The target was the ATP-cone domain of the transcriptional repressor NrdR from Deinococcus radiodurans.

Target sequence (residues named without a prefix): LMVVKRSGVREAFNPDKLLRGLALASEKRPVEEAALRTFAYSFEDEVQGGEIPTEEIGRRAMTFLRPLDDVAYIRFASVYRDFDSLER

Starting antibody Fv (heavy chain H: and light chain L:, each numbered sequentially): VH: EVQLVQSGAEVKKPGASVKVSCKASGYLFNVHPTHWVRQAPGQGLEWIGGINFLFGTIKYRQKFQGRVTMTADTSTSTVYMELSSLRSEDTAVYYCARVGIDEEYMIPIGGFDVWGQGTLVTVSS VL: DVQVTQSPSSLSASVGDRVTITCRSSQSALRSSGKNVLSWYLHKPGKAPQLLIYEASNRESGVPDRFSGSGSGTDFTLTISSLQPEDFATYYCMQSLGGPNTFGQGTKVEIK

All structures and binding effects described here were predicted by computation, and none was measured in a laboratory.

## Round 1: H:G110Y

H:G110Y put a tyrosine in CDR-H3, where the glycine had made no consistent contact with the target. Scoring placed the variant above the starting design in predicted binding, and the mutation was kept.

H:Y110 lay against target D45 and hydrogen-bonded to it. This probably outweighed the contacts lost in CDR-H2: those of H:N52 and H:F55 against target E46 and R60, respectively, and the hydrogen bond from H:K59 to the E46 backbone.

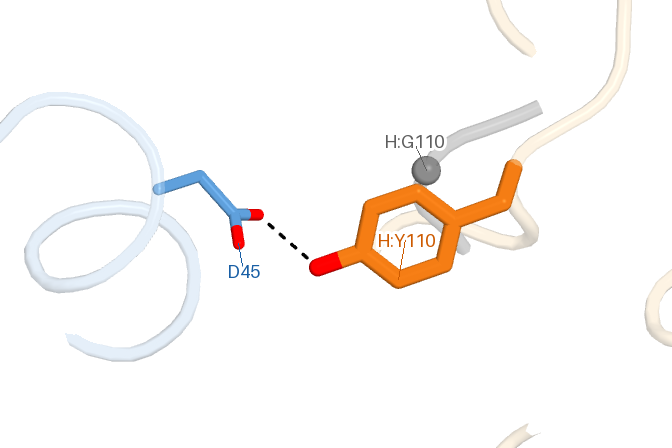
H:G110Y, with the old residue in gray, the new side chain in orange and target D45 in blue. These views use one predicted model apiece and draw its polar contacts as dashes; the text goes by what most predictions agree on, which may be fewer bonds.

## Round 2: H:I107T and H:P108Y

H:I107T and H:P108Y changed neighboring CDR-H3 residues that had rested on target Y41 and T38, respectively. The variant's predicted grip was tighter than before, and both mutations were carried forward.

H:T107 still met Y41, while H:Y108 spanned T38, S42 and E46 and hydrogen-bonded to S42 through its backbone. Among other shifts, H:Y110 moved its hydrogen bond from D45 to E46, H:T57 lost its bond to E46, and L:R31 gained one to the D45 backbone. Broader coverage of the target helix may have helped, though neither mutation was tested alone.

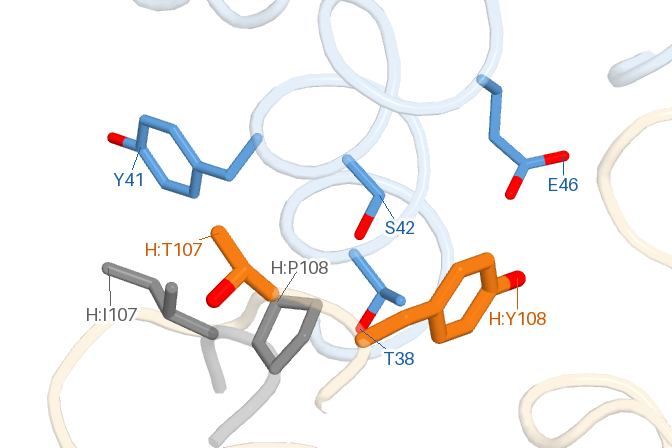
H:I107T and H:P108Y with target T38, Y41, S42 and E46.

## Round 3: H:T107S and L:R31E

H:T107S trimmed the residue on target Y41, and L:R31E reversed the charge of the CDR-L1 arginine bonded to the D45 backbone. The complex was predicted to bind far less tightly than the best design so far, and both were dropped.

H:S107 kept the Y41 contact, while L:E31 pressed its carboxylate close to that of D45. Repulsion between like charges was the likeliest cause, although the serine could have contributed.

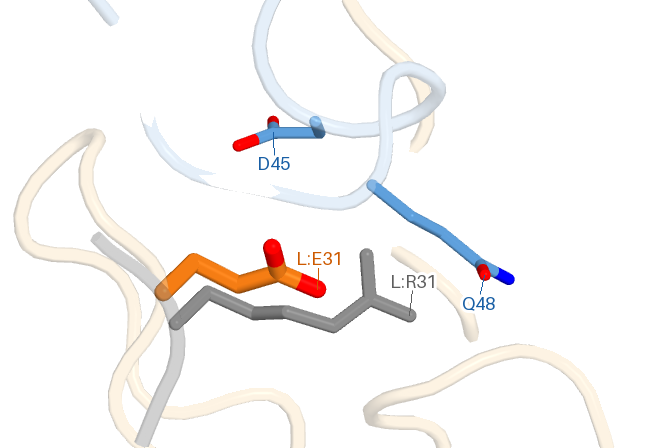
L:R31E with target D45 and Q48.

## Round 4: H:L54M

The change was H:L54M, at a CDR-H2 leucine nestled against target A35, T38, F39 and F64. The computed verdict was strongly destabilizing for binding, so leucine stayed.

The variant could not be placed reliably on the target, leaving no new contacts to interpret. Methionine is also hydrophobic, so this patch may depend on leucine's particular branched shape.

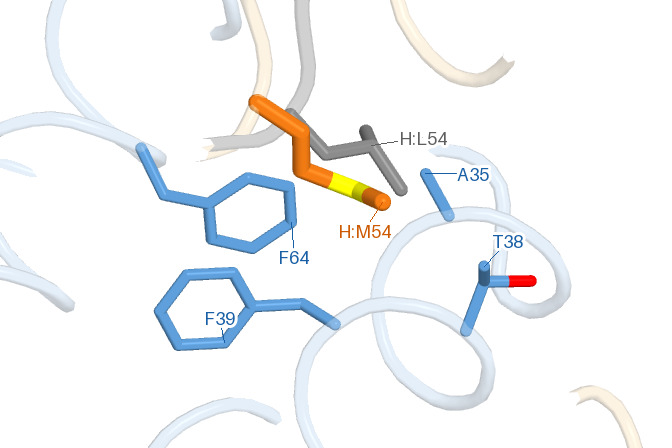
H:L54M with target A35, T38, F39 and F64.

## Round 5: L:V37F

L:V37F enlarged a CDR-L1 valine that had no lasting contact with the target. Its predicted binding ranked above that of the best design so far, and it was adopted.

L:F37 packed against target D45, while the salt bridge from L:K35 to D45 disappeared. The ring probably filled space that valine could not reach, enough to offset the lost ion pair.

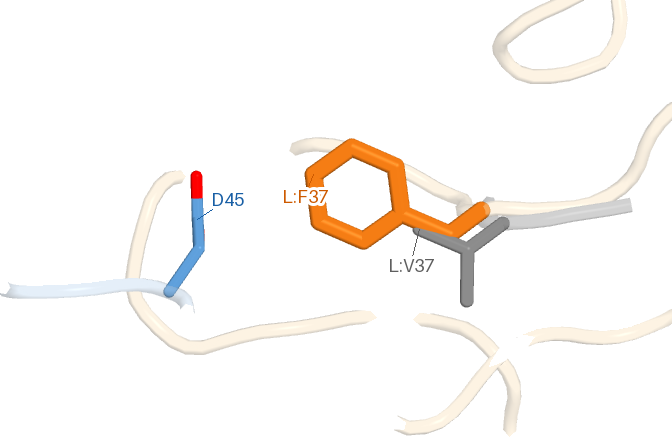
L:V37F with target D45.

## Round 6: H:L54F and L:S33K

H:L54F replaced the leucine on target A35, T38, F39 and F64, and L:S33K replaced a CDR-L1 serine hydrogen-bonded to D45. The modelled grip was far looser than before, and neither was kept.

H:F54 reached the same residues as leucine, but H:V31 came off A35 and H:I101 came off T38. L:K33 found no stable partner, although L:S32 picked up contacts with E44 and D45. The bulkier ring may have displaced its neighbors, but its effect could not be separated from the lysine's.

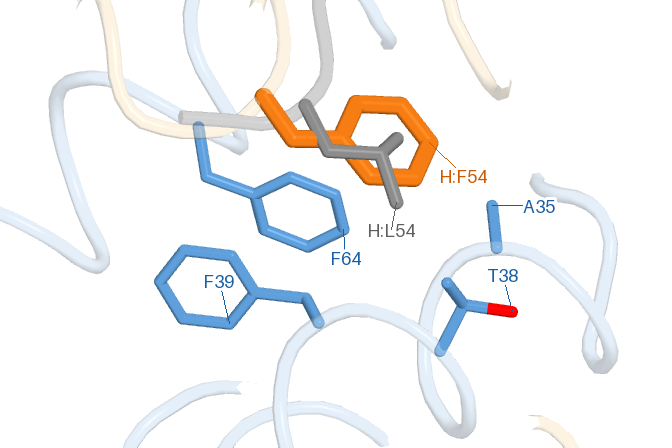
H:L54F with target A35, T38, F39 and F64.

## Round 7: H:Y105R and L:L97Q

H:Y105R changed a CDR-H3 tyrosine that only grazed target Y41, and L:L97Q changed a CDR-L3 leucine that by then had no consistent contact. The complex was computed to bind more tightly than the best design so far, and both were retained.

H:R105 likewise only grazed Y41. The backbone of L:Q97 hydrogen-bonded to target Q48, and the L:K35 salt bridge to D45 returned. These polar contacts may have helped, as may extra positive charge near an acidic surface, but neither mutation could be credited alone.

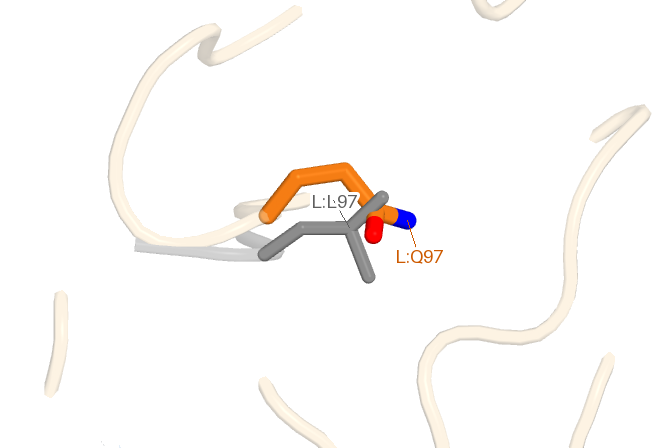
L:L97Q, with no target residue near enough to be drawn.

## Round 8: H:L28D and H:L54G

This entry combined H:L28D, at a CDR-H1 leucine lying against target E32, with H:L54G, at the leucine on A35, T38, F39 and F64. The pair was predicted to be strongly destabilizing for binding and was discarded.

H:D28 only brushed A35, and H:G54 made faint contact with F39, T63 and F64. Both sites lost nonpolar packing, a plausible cause, and an aspartate near E32 may have added repulsion.

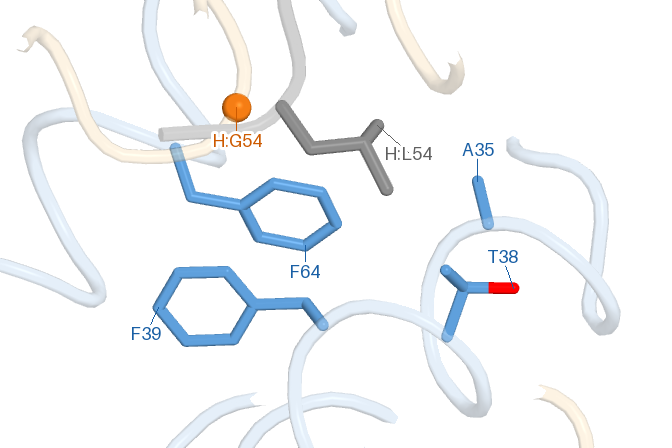
H:L54G with target A35, T38, F39 and F64.

## Round 9: H:Y110K and L:K35N

H:Y110K replaced the tyrosine that covered target D45 and E46 and hydrogen-bonded to E46, while L:K35N replaced the lysine paired with D45. Scoring put predicted binding far below the best design so far, which stayed unchanged.

Neither new residue held a contact, and the binder shifted on the target. H:Y108 lost its T38 packing and S42 hydrogen bond, H:V31 traded T38 for A34, and H:T57 engaged E46. Lysine's charge apparently could not make up for losing the ring and the salt bridge together.

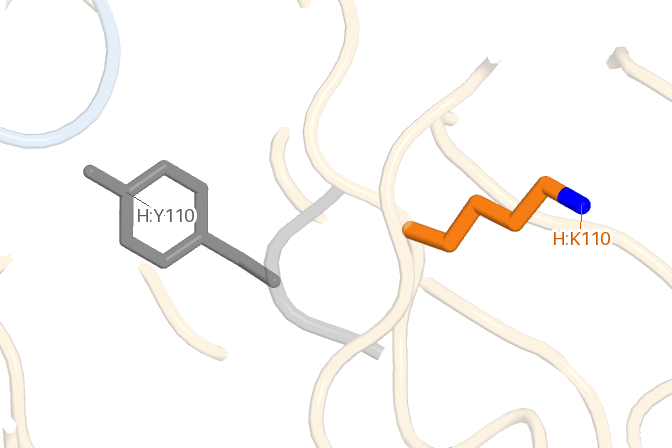
H:Y110K, with the old binder laid onto the new pose and no target residue near enough to be drawn.

## Round 10: H:Y108A and H:Y110H

H:Y108A removed the ring lying across target T38, S42 and E46, and H:Y110H shrank the one on D45 and E46. The variant's expected hold on the target was much looser than before, so both tyrosines stayed.

H:A108 kept only the backbone hydrogen bond to S42, and H:H110 scarcely reached D45 and E46. This suggested that the tyrosine side chains mattered as a pair, beyond anything the backbone supplied.

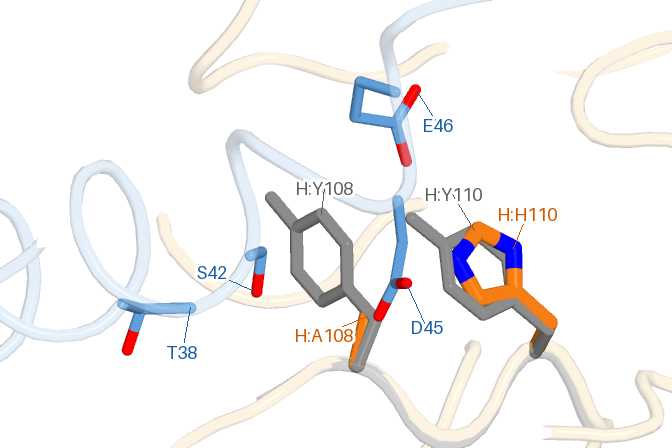
H:Y108A and H:Y110H with target T38, S42, D45 and E46.

## Round 11: H:T107F and L:F37N

H:T107F enlarged the threonine on target Y41, and L:F37N replaced the ring against D45 with a small amide. The modelled complex bound less tightly than the best design so far, and the pair was set aside.

H:F107 still leaned on Y41. L:N37 lost touch with the target, although L:R31 now packed against D45. Losing the light-chain ring was a likely cost, consistent with round 5, but a penalty from H:F107 could not be excluded.

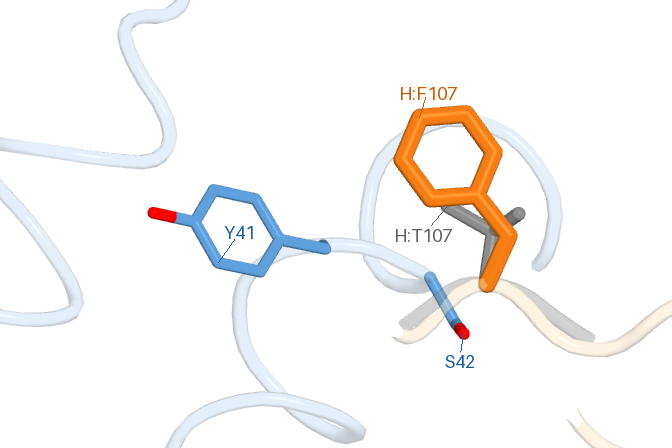
H:T107F with target Y41 and S42.

## Round 12: H:N30I

The change was H:N30I, at a CDR-H1 asparagine in marginal contact with target L68. The predicted verdict was roughly neutral for binding, and the mutation was not taken up.

H:I30 settled against L68, a reasonable nonpolar pairing. The contacts did not explain why this brought no clear gain.

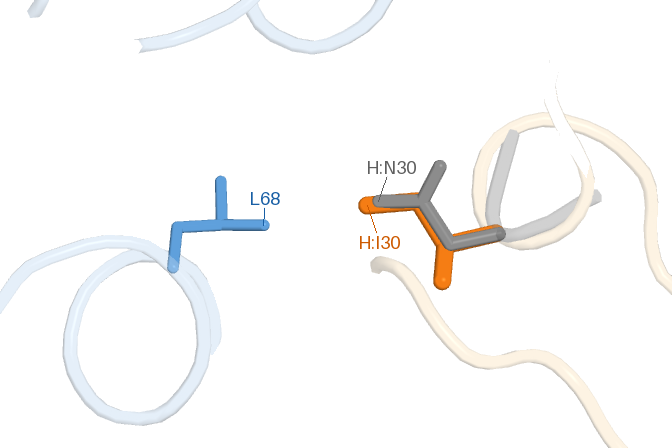
H:N30I with target L68.

## Round 13: L:R31S

L:R31S shortened the arginine that hydrogen-bonded to the backbone of target D45. Its predicted binding came out about level with the best design so far, and arginine remained.

L:S31 only skimmed D45, so the hydrogen bond and positive charge seemed dispensable. That supported the idea that any harm at this position in round 3 came from adding an acid, more than from removing arginine.

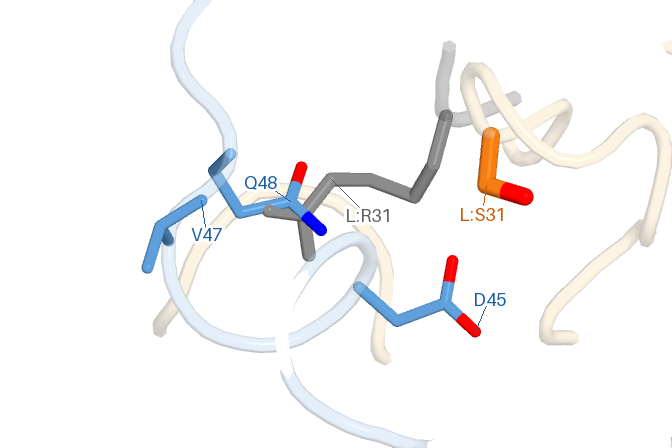
L:R31S with target D45, V47 and Q48.

## Round 14: H:M106V and L:F37K

H:M106V shortened a CDR-H3 methionine resting on target A34 and R37, and L:F37K replaced the phenylalanine against D45. The computed grip was looser than before, and neither mutation was carried forward.

H:V106 kept R37 but exchanged A34 for T38. L:K37 lay along D45 and hydrogen-bonded to its backbone. Both residues stayed engaged, so the contacts gave no clear explanation, though a flexible lysine may fill the space less well than a ring.

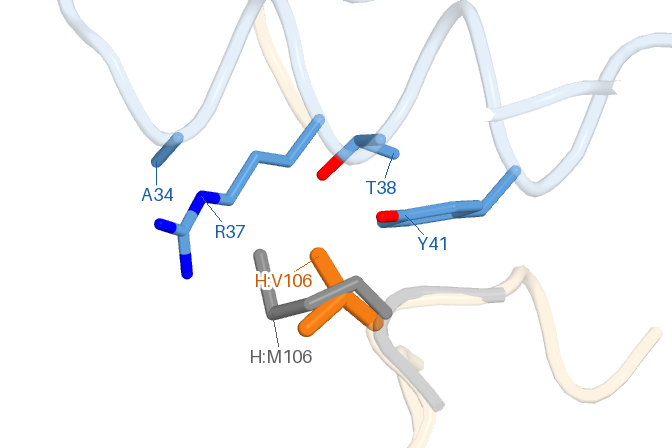
H:M106V with target A34, R37, T38 and Y41.

## Round 15: H:F55K

H:F55K replaced the CDR-H2 phenylalanine seated on target F39, S42, F43 and E46. The complex was predicted to bind much less tightly than the best design so far, and phenylalanine was retained.

No dependable model of the bound variant emerged. Lysine could in principle pair with E46, but it was probably a poor substitute for a ring beside the aromatic F39 and F43.

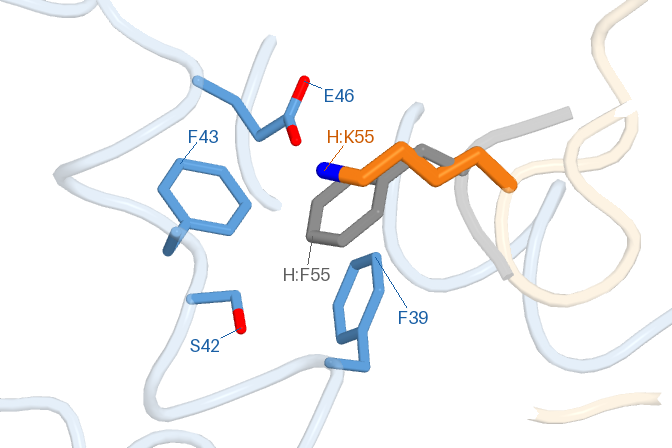
H:F55K with target F39, S42, F43 and E46.

## Round 16: L:S32I

This entry was L:S32I, at a CDR-L1 serine that lightly touched target L1 and E44. It was computed to be about neutral for binding, and serine stayed.

L:I32 brushed the same residues along with G49 and G50, without settling on any. The position probably lay too near the rim for the added bulk to matter.

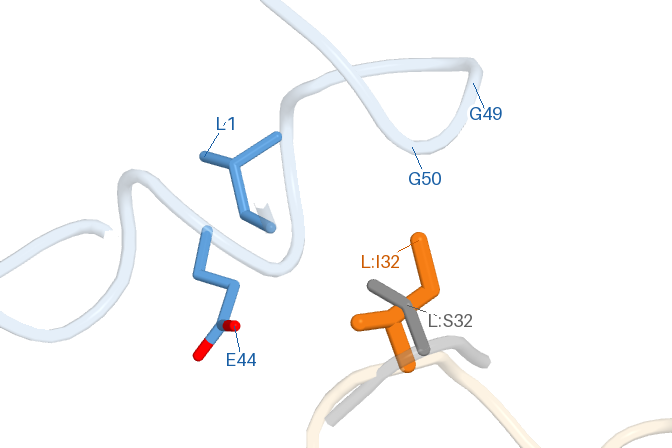
L:S32I with target L1, E44, G49 and G50.

## The best design and what the predictions favored

The best design overall came from round 7 and carried H:Y105R, H:I107T, H:P108Y, H:G110Y, L:V37F and L:L97Q. Its predicted binding was far better than the start's, and its interface was modelled with confidence.

Final sequence: VH: EVQLVQSGAEVKKPGASVKVSCKASGYLFNVHPTHWVRQAPGQGLEWIGGINFLFGTIKYRQKFQGRVTMTADTSTSTVYMELSSLRSEDTAVYYCARVGIDEERMTYIYGFDVWGQGTLVTVSS VL: DVQVTQSPSSLSASVGDRVTITCRSSQSALRSSGKNFLSWYLHKPGKAPQLLIYEASNRESGVPDRFSGSGSGTDFTLTISSLQPEDFATYYCMQSQGGPNTFGQGTKVEIK

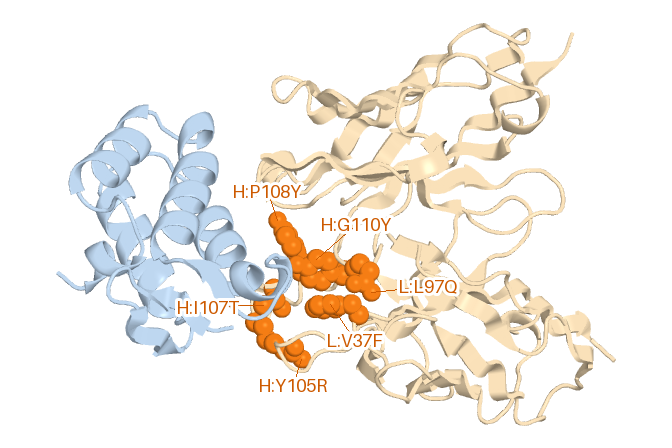
The whole final complex, with the target in pale blue, the binder in pale orange and the side chains that differ from the start as orange spheres.

On the target's largely nonpolar patch of A35, T38, F39, F43 and F64, the predictions favored closely fitted hydrophobic residues: leucine at H:54 and phenylalanine at H:55. Even methionine at H:54 was very costly, as was lysine at H:55.

Along the helix toward D45 and E46, they favored aromatic rings: tyrosines at H:108 and H:110, and phenylalanine at L:37. Single mutations supported H:Y110 and L:F37, whereas H:108 was only changed in pairs. Around this core, H:M106 and H:T107 covered target A34, R37 and Y41, while L:S33, L:K35 and the L:Q97 backbone made polar contacts with D45 or Q48. Their individual contributions were not isolated. H:30, L:31 and L:32 each tolerated an uncharged substitution without clear gain.

The predictions argued against placing an acid beside target D45, resizing H:L54, or exchanging the interface rings for small residues. Despite the acidity of this surface, every variant that traded one of those rings for lysine was also predicted to bind more weakly.